# A nanobody on the helical face of a spore coat protein

The surface covered by this nanobody lay along the helices of a spore coat protein from Bacillales. Leucine, methionine and alanine side chains formed a nonpolar strip, bordered by glutamates, aspartates and an occasional basic residue.

Target sequence: MNDDKKKLEEVLSHSLEVEEDLMRTYLITADNIHDDAELKNRLENFAEGNAKRTDQLMNELKELKDK

Starting nanobody: EVQLVESGGGVVQPGGSLRLSCAASGFIFSSSFMYWYRQAAGIERELIASILNGGYTRYVKSVKGRFTISRDNSENTMYLQMNSLRAEDTGLYYCATIGRRTPNGPRREHWGQGTLVTVSS

Predicted starting complex, target first:
């Protein structure tokens, strides 16, 4: 289980970092959209999903380490 | 209103240390993602460190092992401890936050005004 736990930690950490990066990217992109309110709103909603998953992944990592 | 105020910048010799502070107000600090950026002259702002609301930290390669980001939720303050400073660390250092969605709008990234760090011999 220790090798599997280490692999799982790496996947969760990488996924968290990707979600955070996407959140920032979508917020910056949406902030620069001035003539397509639907796309702007979709990207802002995507960023909310990214933020939620970032929080969830952080909690999973904490629980995995606390075993 | 979200406010971020950086302090602790100054002039230091190579190999020296500085501790930057970012005092925050106008939002729920403990549930926010916090960031340090820096900007050298003629270059775009670069994200250098992040600390999430649960304490997860990330660093870019150029500062990893030399800089330490931390937060004190009871003081609404984020810190950047900078050790082993180099000339290429010279620049304007900004703190930033991404808080929660509110009824008034989506998440936004907010920045402070910056604090200047100069590393020169």
């Amino acid at each position: 289980m220790n090798d599997d736990k280490k692999k799982l930690e790496e996947v969760l950490s990488h996924s968290l970092e990707v979600e955070e990066d996407l959140m920032r990217t979508y917020l910056i992109t949406a902030d620069n959209i001035h003539d397509d309110a639907e796309l702007k709103n979709r990207l802002e909603n995507f960023a909310e999903g990214n933020a939620k998953r970032t929080d969830q992944l952080m909690n999973e990592l904490k629980e995995l380490k606390d075993k | 209103e979200v406010q971020l105020v950086e302090s602790g910048g100054g002039v230091v010799q190579p190999g020296g240390s500085l501790r930057l502070s970012c005092a925050a107000s106008g939002f729920i600090f403990s549930s926010s993602f916090m960031y340090w950026y820096r900007q050298a002259a003629g270059i775009e702002r670069e994200l250098i460190a992040s600390i999430l609301n649960g304490g997860y930290t990330r660093y870019v390669k150029s500062v990893k092992g030399r800089f330490t980001i931390s937060r004190d939720n009871s003081e609404n303050t984020m810190y950047l401890q900078m050790n082993s400073l180099r000339a290429e660390d010279t620049g304007l250092y900004y703190c930033a936050t991404i808080g929660r969605r509110t009824p008034n709008g989506p998440r936004r990234e907010h920045w402070g005004q910056g604090t200047l760090v100069t590393v020169s011999s």

Residues are numbered sequentially along each chain, without an antibody numbering scheme. All structures and effects on binding were computed, not measured, and may be mistaken.

In the starting model, the binder's CDR1 loop lay over target Met23 and Arg24, CDR2 covered target Leu16, Glu17 and Met58, and CDR3 reached target Leu27, Glu44 and Glu48. Each mutant was compared with its parent, the best design up to that point.

## The nonpolar strip and its borders

The first mutant was F33M+L52N+R107Y. Binder Phe33 had rested on target Met23, Ala51 and Thr54, and Leu52 on target Leu16, Glu20 and Met58, while Arg107 lay across target Leu27 and Ala51 and paired with Glu48. Predicted affinity decreased sharply. The nanobody shifted: Met33 and Asn52 settled around target Asp55 and Met58, Tyr107 spread toward target Glu44 and Ala47, and Tyr35 lost target Glu20 and Arg24. Weaker nonpolar anchoring may have allowed the slide.

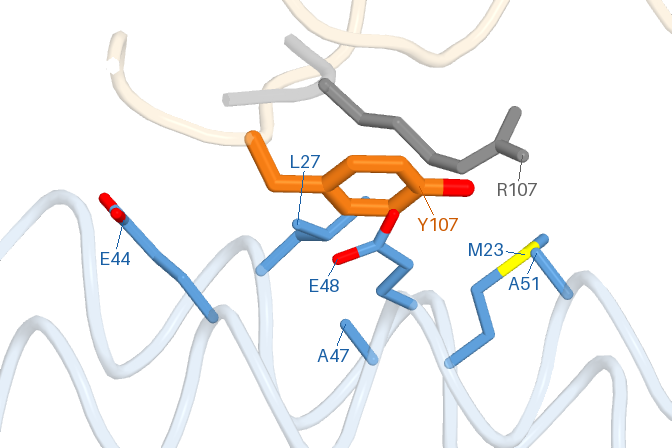
R107Y near target Leu27, Glu44, Glu48 and Ala51, with the old side chain gray, the new one orange and target residues blue. Each close-up shows one of several predicted models, with close polar atoms joined by dashes; a bond that most other predictions lack is treated as absent in the text.

F33V+Y56E+R108Y again replaced Phe33, along with Tyr56, which touched target Leu16, Met58 and Leu61 and hydrogen-bonded to Glu17, and Arg108, which paired with target Asp31. This mutant ranked far lower and could not be placed reliably. It had shed two aromatic contacts and become more negative against an acidic surface, either of which could have hurt.

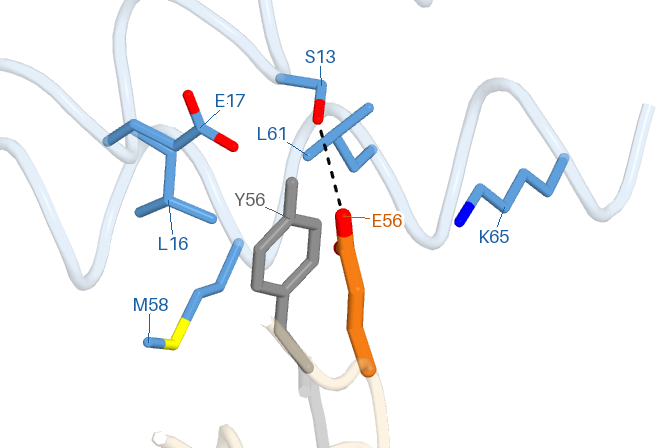
Y56E among target Leu16, Glu17, Met58 and Leu61.

In R58K+I98L+R107M, Arg107 changed together with Arg58, the salt-bridge partner of target Glu20 and Asp21, and Ile98, which sat against target Met23, Arg24 and Leu27. The prediction was essentially level, and the parent was retained. Lys58 paired with target Glu17 instead, Leu98 kept the isoleucine's neighbours, and Met107 covered target Met23, Leu27 and Ala51 while its backbone bonded to Glu48. Preserving charge at 58 and nonpolar contact at 98 and 107 apparently sufficed.

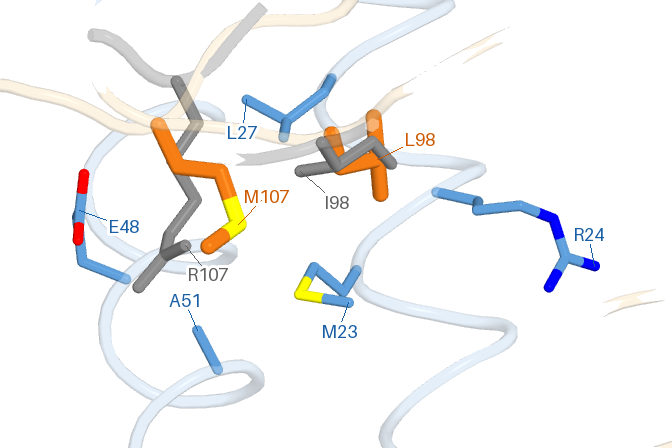
R107M and I98L beside target Met23, Arg24, Leu27, Glu48 and Ala51.

N53V+R58S+R108S exchanged two salt-bridging arginines for serine and replaced Asn53, which only grazed target Asp55 and Met58. It was predicted to bind much worse. No dependable complex emerged, plausibly because serine offered neither the reach nor the charge to engage the target's carboxylates.

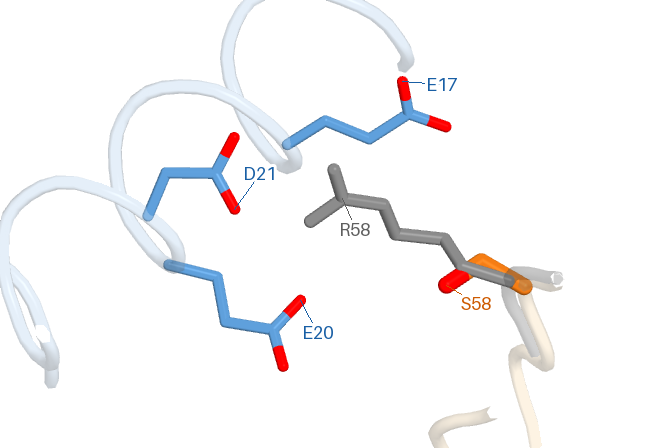
R58S, superimposed on the parent's pose, with target Glu17, Glu20 and Asp21.

## The acidic flanks

The single substitution R101A trimmed a CDR3 side chain that hydrogen-bonded to target Asn45 and leaned on Glu48. Predicted affinity hardly moved, and the substitution was not kept. Ala101 made no lasting contact, while binder Arg107 traded its packing against target Leu27 and Glu48 for a salt bridge to Asp55. Arg101 seemed dispensable, perhaps because the loop could rearrange.

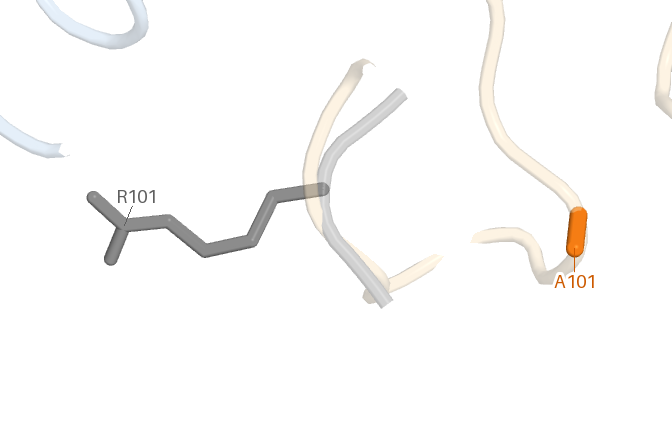
R101A, with the parent superimposed on the mutant's pose and no target residue near enough to draw.

Y35P+R58E+I98L altered Ile98 on the strip and two partners of target Glu20: Tyr35, through a hydrogen bond, and Arg58, through a salt bridge. The mutant came out far behind in the prediction, with its placement unresolved. Leu98 had been tolerated earlier, so suspicion fell on proline distorting a binder strand and on Glu58 repelling the target's acids.

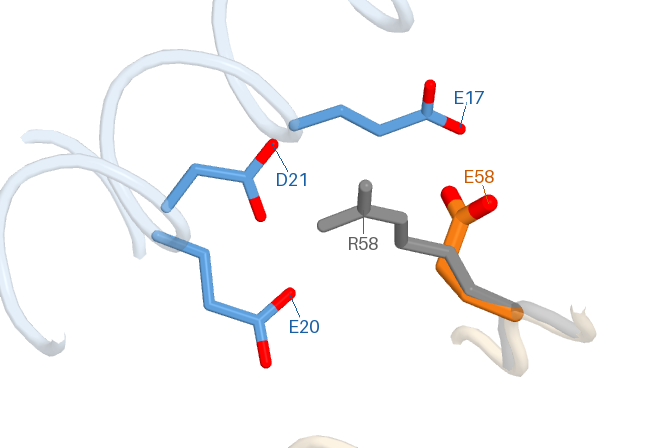
R58E, overlaid on the parent's pose, facing target Glu17, Glu20 and Asp21.

F33V+P106H+R107T put short, branched residues where Phe33 and Arg107 had met target Ala51, and histidine where Pro106 had touched target Glu44. A large decrease in predicted affinity followed. The binding geometry was uncertain, but valine and threonine may have been too short to cover the strip.

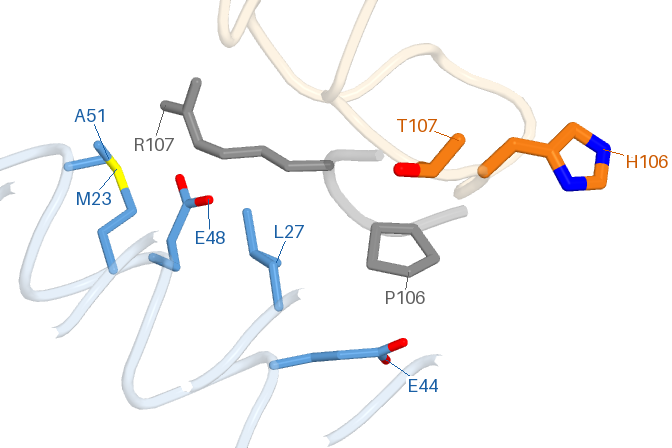
R107T and P106H near target Leu27, Glu44, Glu48 and Ala51.

R107Y alone replaced the arginine that spanned target Leu27 and Ala51 and formed a salt bridge with Glu48. This mutant ranked higher and became the parent. Tyr107 lay against target Glu48 and Ala51, with a backbone hydrogen bond to Glu48. Binder Arg108 now engaged target Glu44 and Glu48, and Asn53 bonded to target Asp55, although Arg101 lost its contacts and Tyr56 left target Met58. The ring probably seated the loop while its neighbour took over the charge pairing. By inference, the first mutant's decline involved F33M, L52N or both.

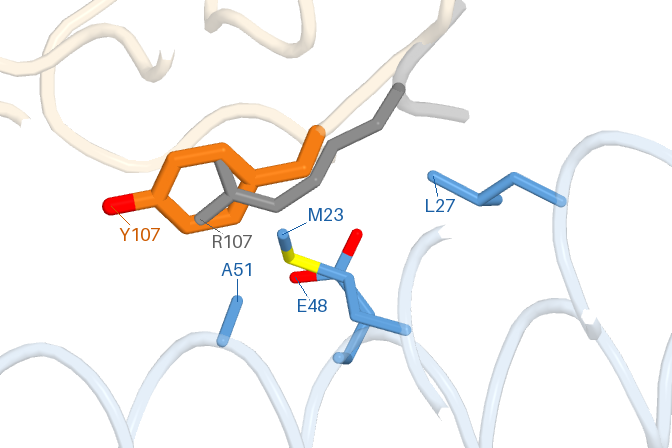
R107Y with target Met23, Leu27, Glu48 and Ala51.

## CDR3 and the neighbouring loops

With Tyr107 in place, P106R changed a proline that only brushed target Glu48. Predicted affinity fell steeply. Arg106 scarcely reached target Asn41 and Glu44, and binder Arg108 lost its packing against target Glu44 and its bridge to Glu48. Added positive charge was thus no help in itself; the proline's constrained backbone had probably positioned the residues after it.

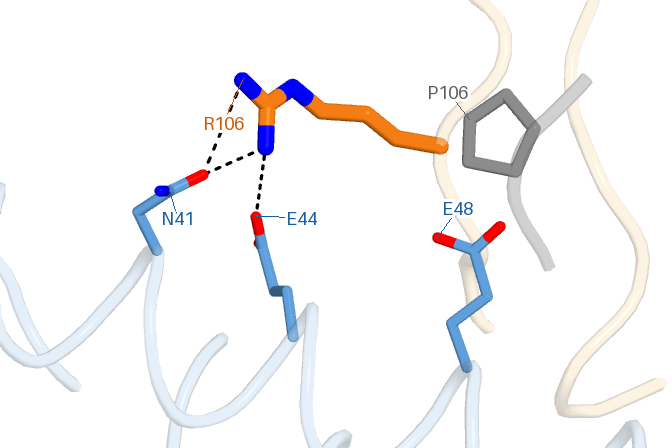
P106R near target Asn41, Glu44 and Glu48.

Y35N+L52K+R108K replaced Tyr35 and Leu52, both against target Glu20, and Arg108, now paired with target Glu44 and Glu48. It ranked far below the parent and yielded no trustworthy arrangement. Asparagine may have fallen short of the tyrosine's hydrogen bond, and Lys52 would have brought a charge next to the target's nonpolar Leu16 and Met58.

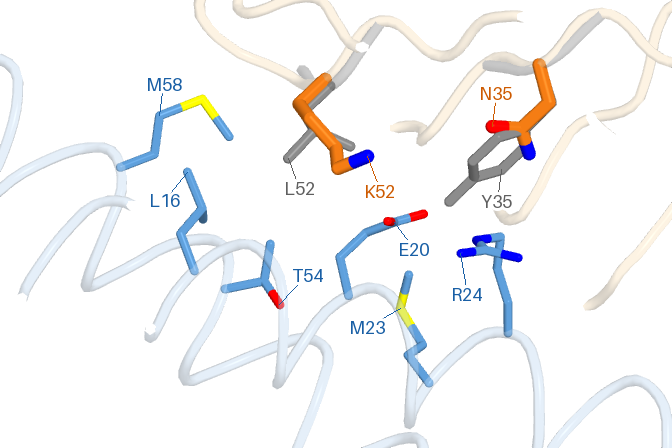
L52K and Y35N, set on the parent's pose, with target Leu16, Glu20, Arg24 and Met58.

R108N changed only the arginine bridging target Glu44 and Glu48. The mutant was predicted to bind worse. Asn108 found no stable partner, consistent with a need for length and positive charge there. The penalty was smaller than for P106R, suggesting that replacing the proline had disturbed more than Arg108.

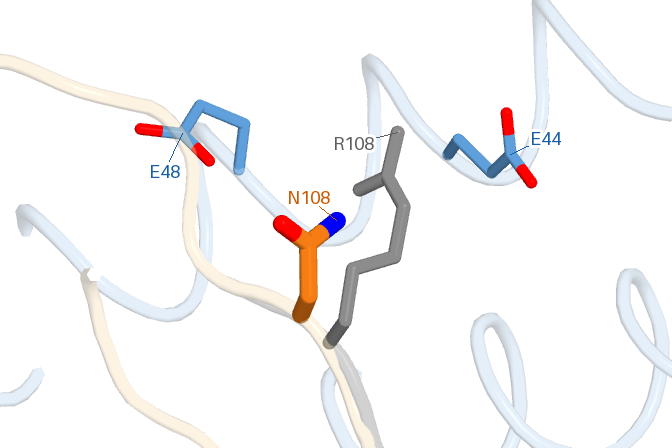
R108N opposite target Glu44 and Glu48.

G55L+Y56H+Y107N enlarged Gly55, at the fringe of target Met58, and replaced two tyrosines, one against target Leu16 and Glu17, the other against target Glu48 and Ala51. The prediction put it far behind, without settling on a binding mode. Lost aromatic surface or strain in the CDR2 turn could have been responsible.

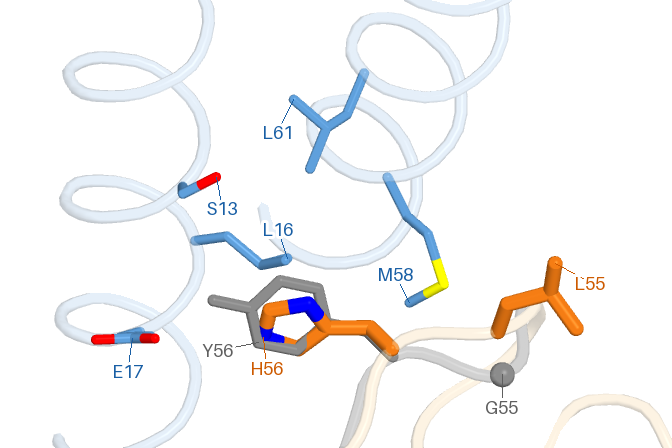
Y56H and G55L, superimposed on the parent's pose, near target Leu16, Glu17, Met58 and Leu61.

## Around target Asp55, Met58 and Glu20

N53P removed the binder amide that hydrogen-bonded to target Asp55. The mutant ranked about level with the parent, which stayed in place. Pro53 made only glancing contact with target Met58, so the hydrogen bond had apparently contributed little.

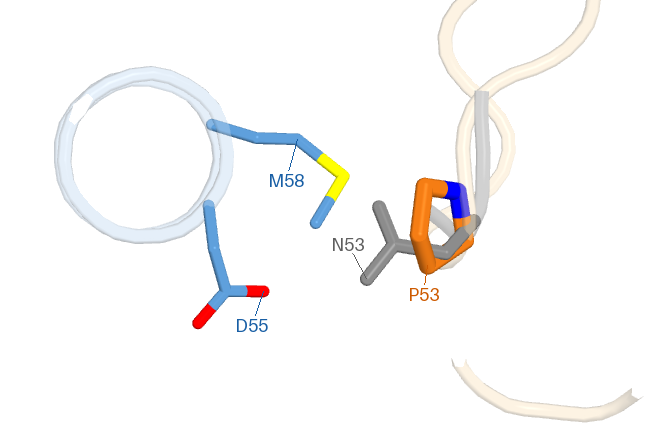
N53P beside target Asp55 and Met58.

G54D+R101P+P106R involved three residues with little direct contact: Gly54 skimmed target Met58 and Lys62, Arg101 had no regular partner, and Pro106 lay just within reach of target Glu48. Predicted affinity decreased. Asp54 met target Met58, and Arg106 bonded to target Asn45 and rested on Glu48, but Tyr107 lost its packing there and Arg108 gave up the same contacts as with P106R alone. Those losses probably outweighed the gains, although the accompanying substitutions seemed to soften the effect of P106R.

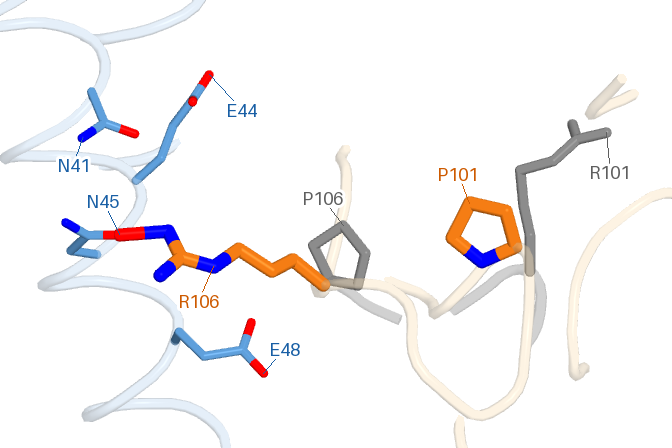
P106R and R101P with target Asn41, Glu44, Asn45 and Glu48.

Y35L+R58Q+P106R combined that substitution at Pro106 with removal of the Tyr35 hydroxyl and Arg58 charge, both directed at target Glu20. Much weaker binding was predicted, and the nanobody's position was left in doubt. P106R could have accounted for this alone, so the cost of abandoning target Glu20 could not be separated.

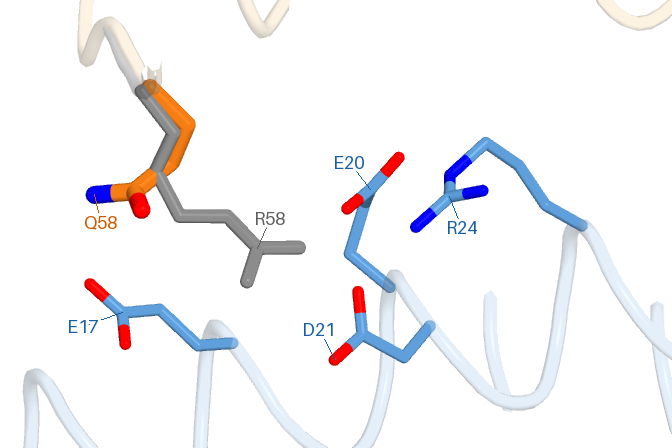
R58Q, overlaid on the parent's pose, among target Glu17, Glu20, Asp21 and Arg24.

F33G+Y35W+N53F redistributed aromatic bulk, removing the ring over target Met23, Ala51 and Thr54, enlarging the one at target Glu20 and Arg24, and adding one where Asn53 met target Asp55. It came out far behind in the prediction. No convincing complex formed; glycine probably left a hollow that rings elsewhere could not fill.

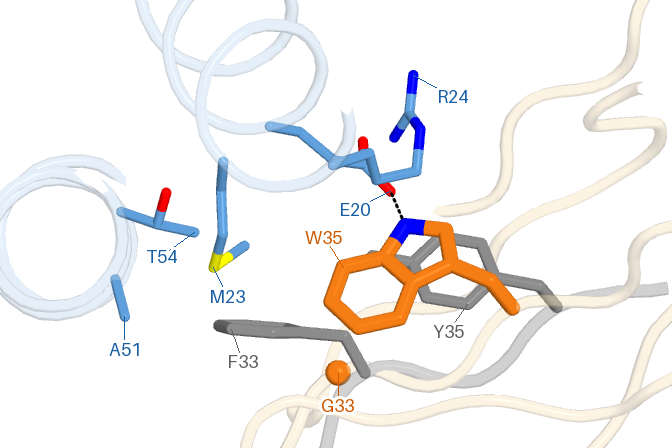
Y35W and F33G near target Glu20, Met23, Arg24, Ala51 and Thr54.

F33Y+G54L+E109V added a hydroxyl to that same Phe33 ring, gave Gly54 a side chain near target Met58, and replaced Glu109, which lay close to target Asp31. Predicted affinity increased, and all three substitutions were kept. Tyr33 stayed on target Met23 and Thr54 while hydrogen-bonding to Asp55 and the Ala51 backbone. Binder Leu54 and Tyr56 covered target Met58, Val109 met target Leu27, Ile28 and Asp31, and framework Trp111 reached target Ile28. Tyr56 and Tyr107 gave up packing against target Glu17 and Glu48, respectively. New hydrogen bonds, wider nonpolar coverage and relief of charge repulsion were all plausible contributors, but none was isolated.

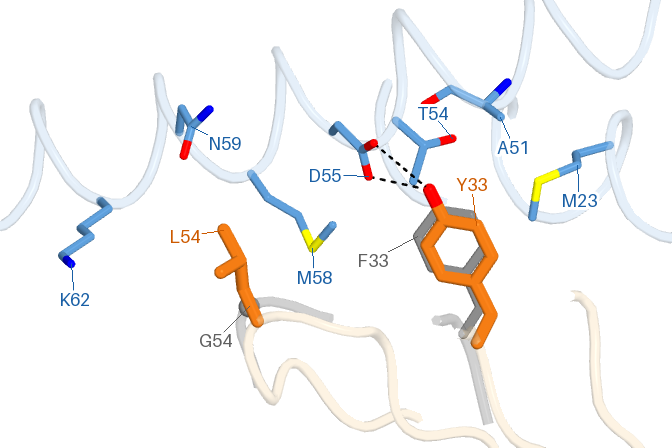
F33Y and G54L with target Met23, Ala51, Thr54, Asp55 and Met58.

## The interface as a whole

The best design, F33Y+G54L+R107Y+E109V, ranked far above the starting nanobody, and its interface was modelled with confidence.

Final sequence: EVQLVESGGGVVQPGGSLRLSCAASGFIFSSSYMYWYRQAAGIERELIASILNLGYTRYVKSVKGRFTISRDNSENTMYLQMNSLRAEDTGLYYCATIGRRTPNGPYRVHWGQGTLVTVSS

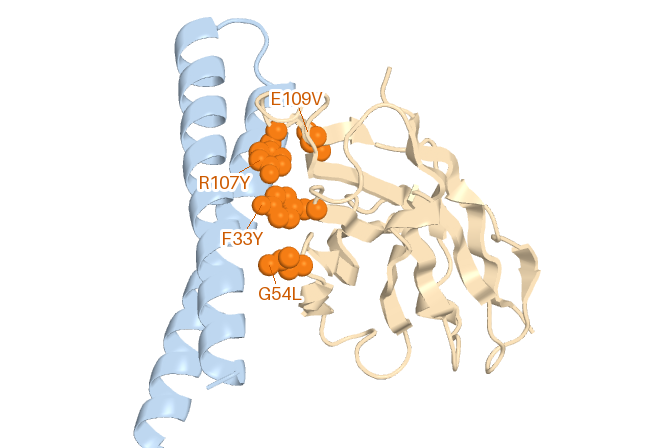
The whole final complex, with the target pale blue, the binder pale orange and side chains that differ from the start as orange spheres.

The predictions favored a binder that covered the nonpolar strip with aromatic and aliphatic side chains. Tyrosines at 33 and 107 flanked target Ala51; Leu52, Leu54 and Tyr56 surrounded target Met58; and Ile98 and Val109 met target Leu27. Along the borders, the favored designs offered specific partners to the target's acids: Tyr35 and a basic residue at 58 near target Glu17 and Glu20, and Arg108 at target Glu44, probably positioned by Pro106. Binder positions 53 and 101 tolerated proline and alanine, respectively.

The clearest substitutions to avoid were P106R and R108N, each of which lowered predicted affinity alone. Combined mutants also argued, less directly, against losing the ring at 33, replacing Tyr35 or Tyr56, making 52 polar, or removing the positive charge at 58. On this acidic surface, positive charge appeared useful only where the loop could present it to a partner without disturbing neighbouring contacts.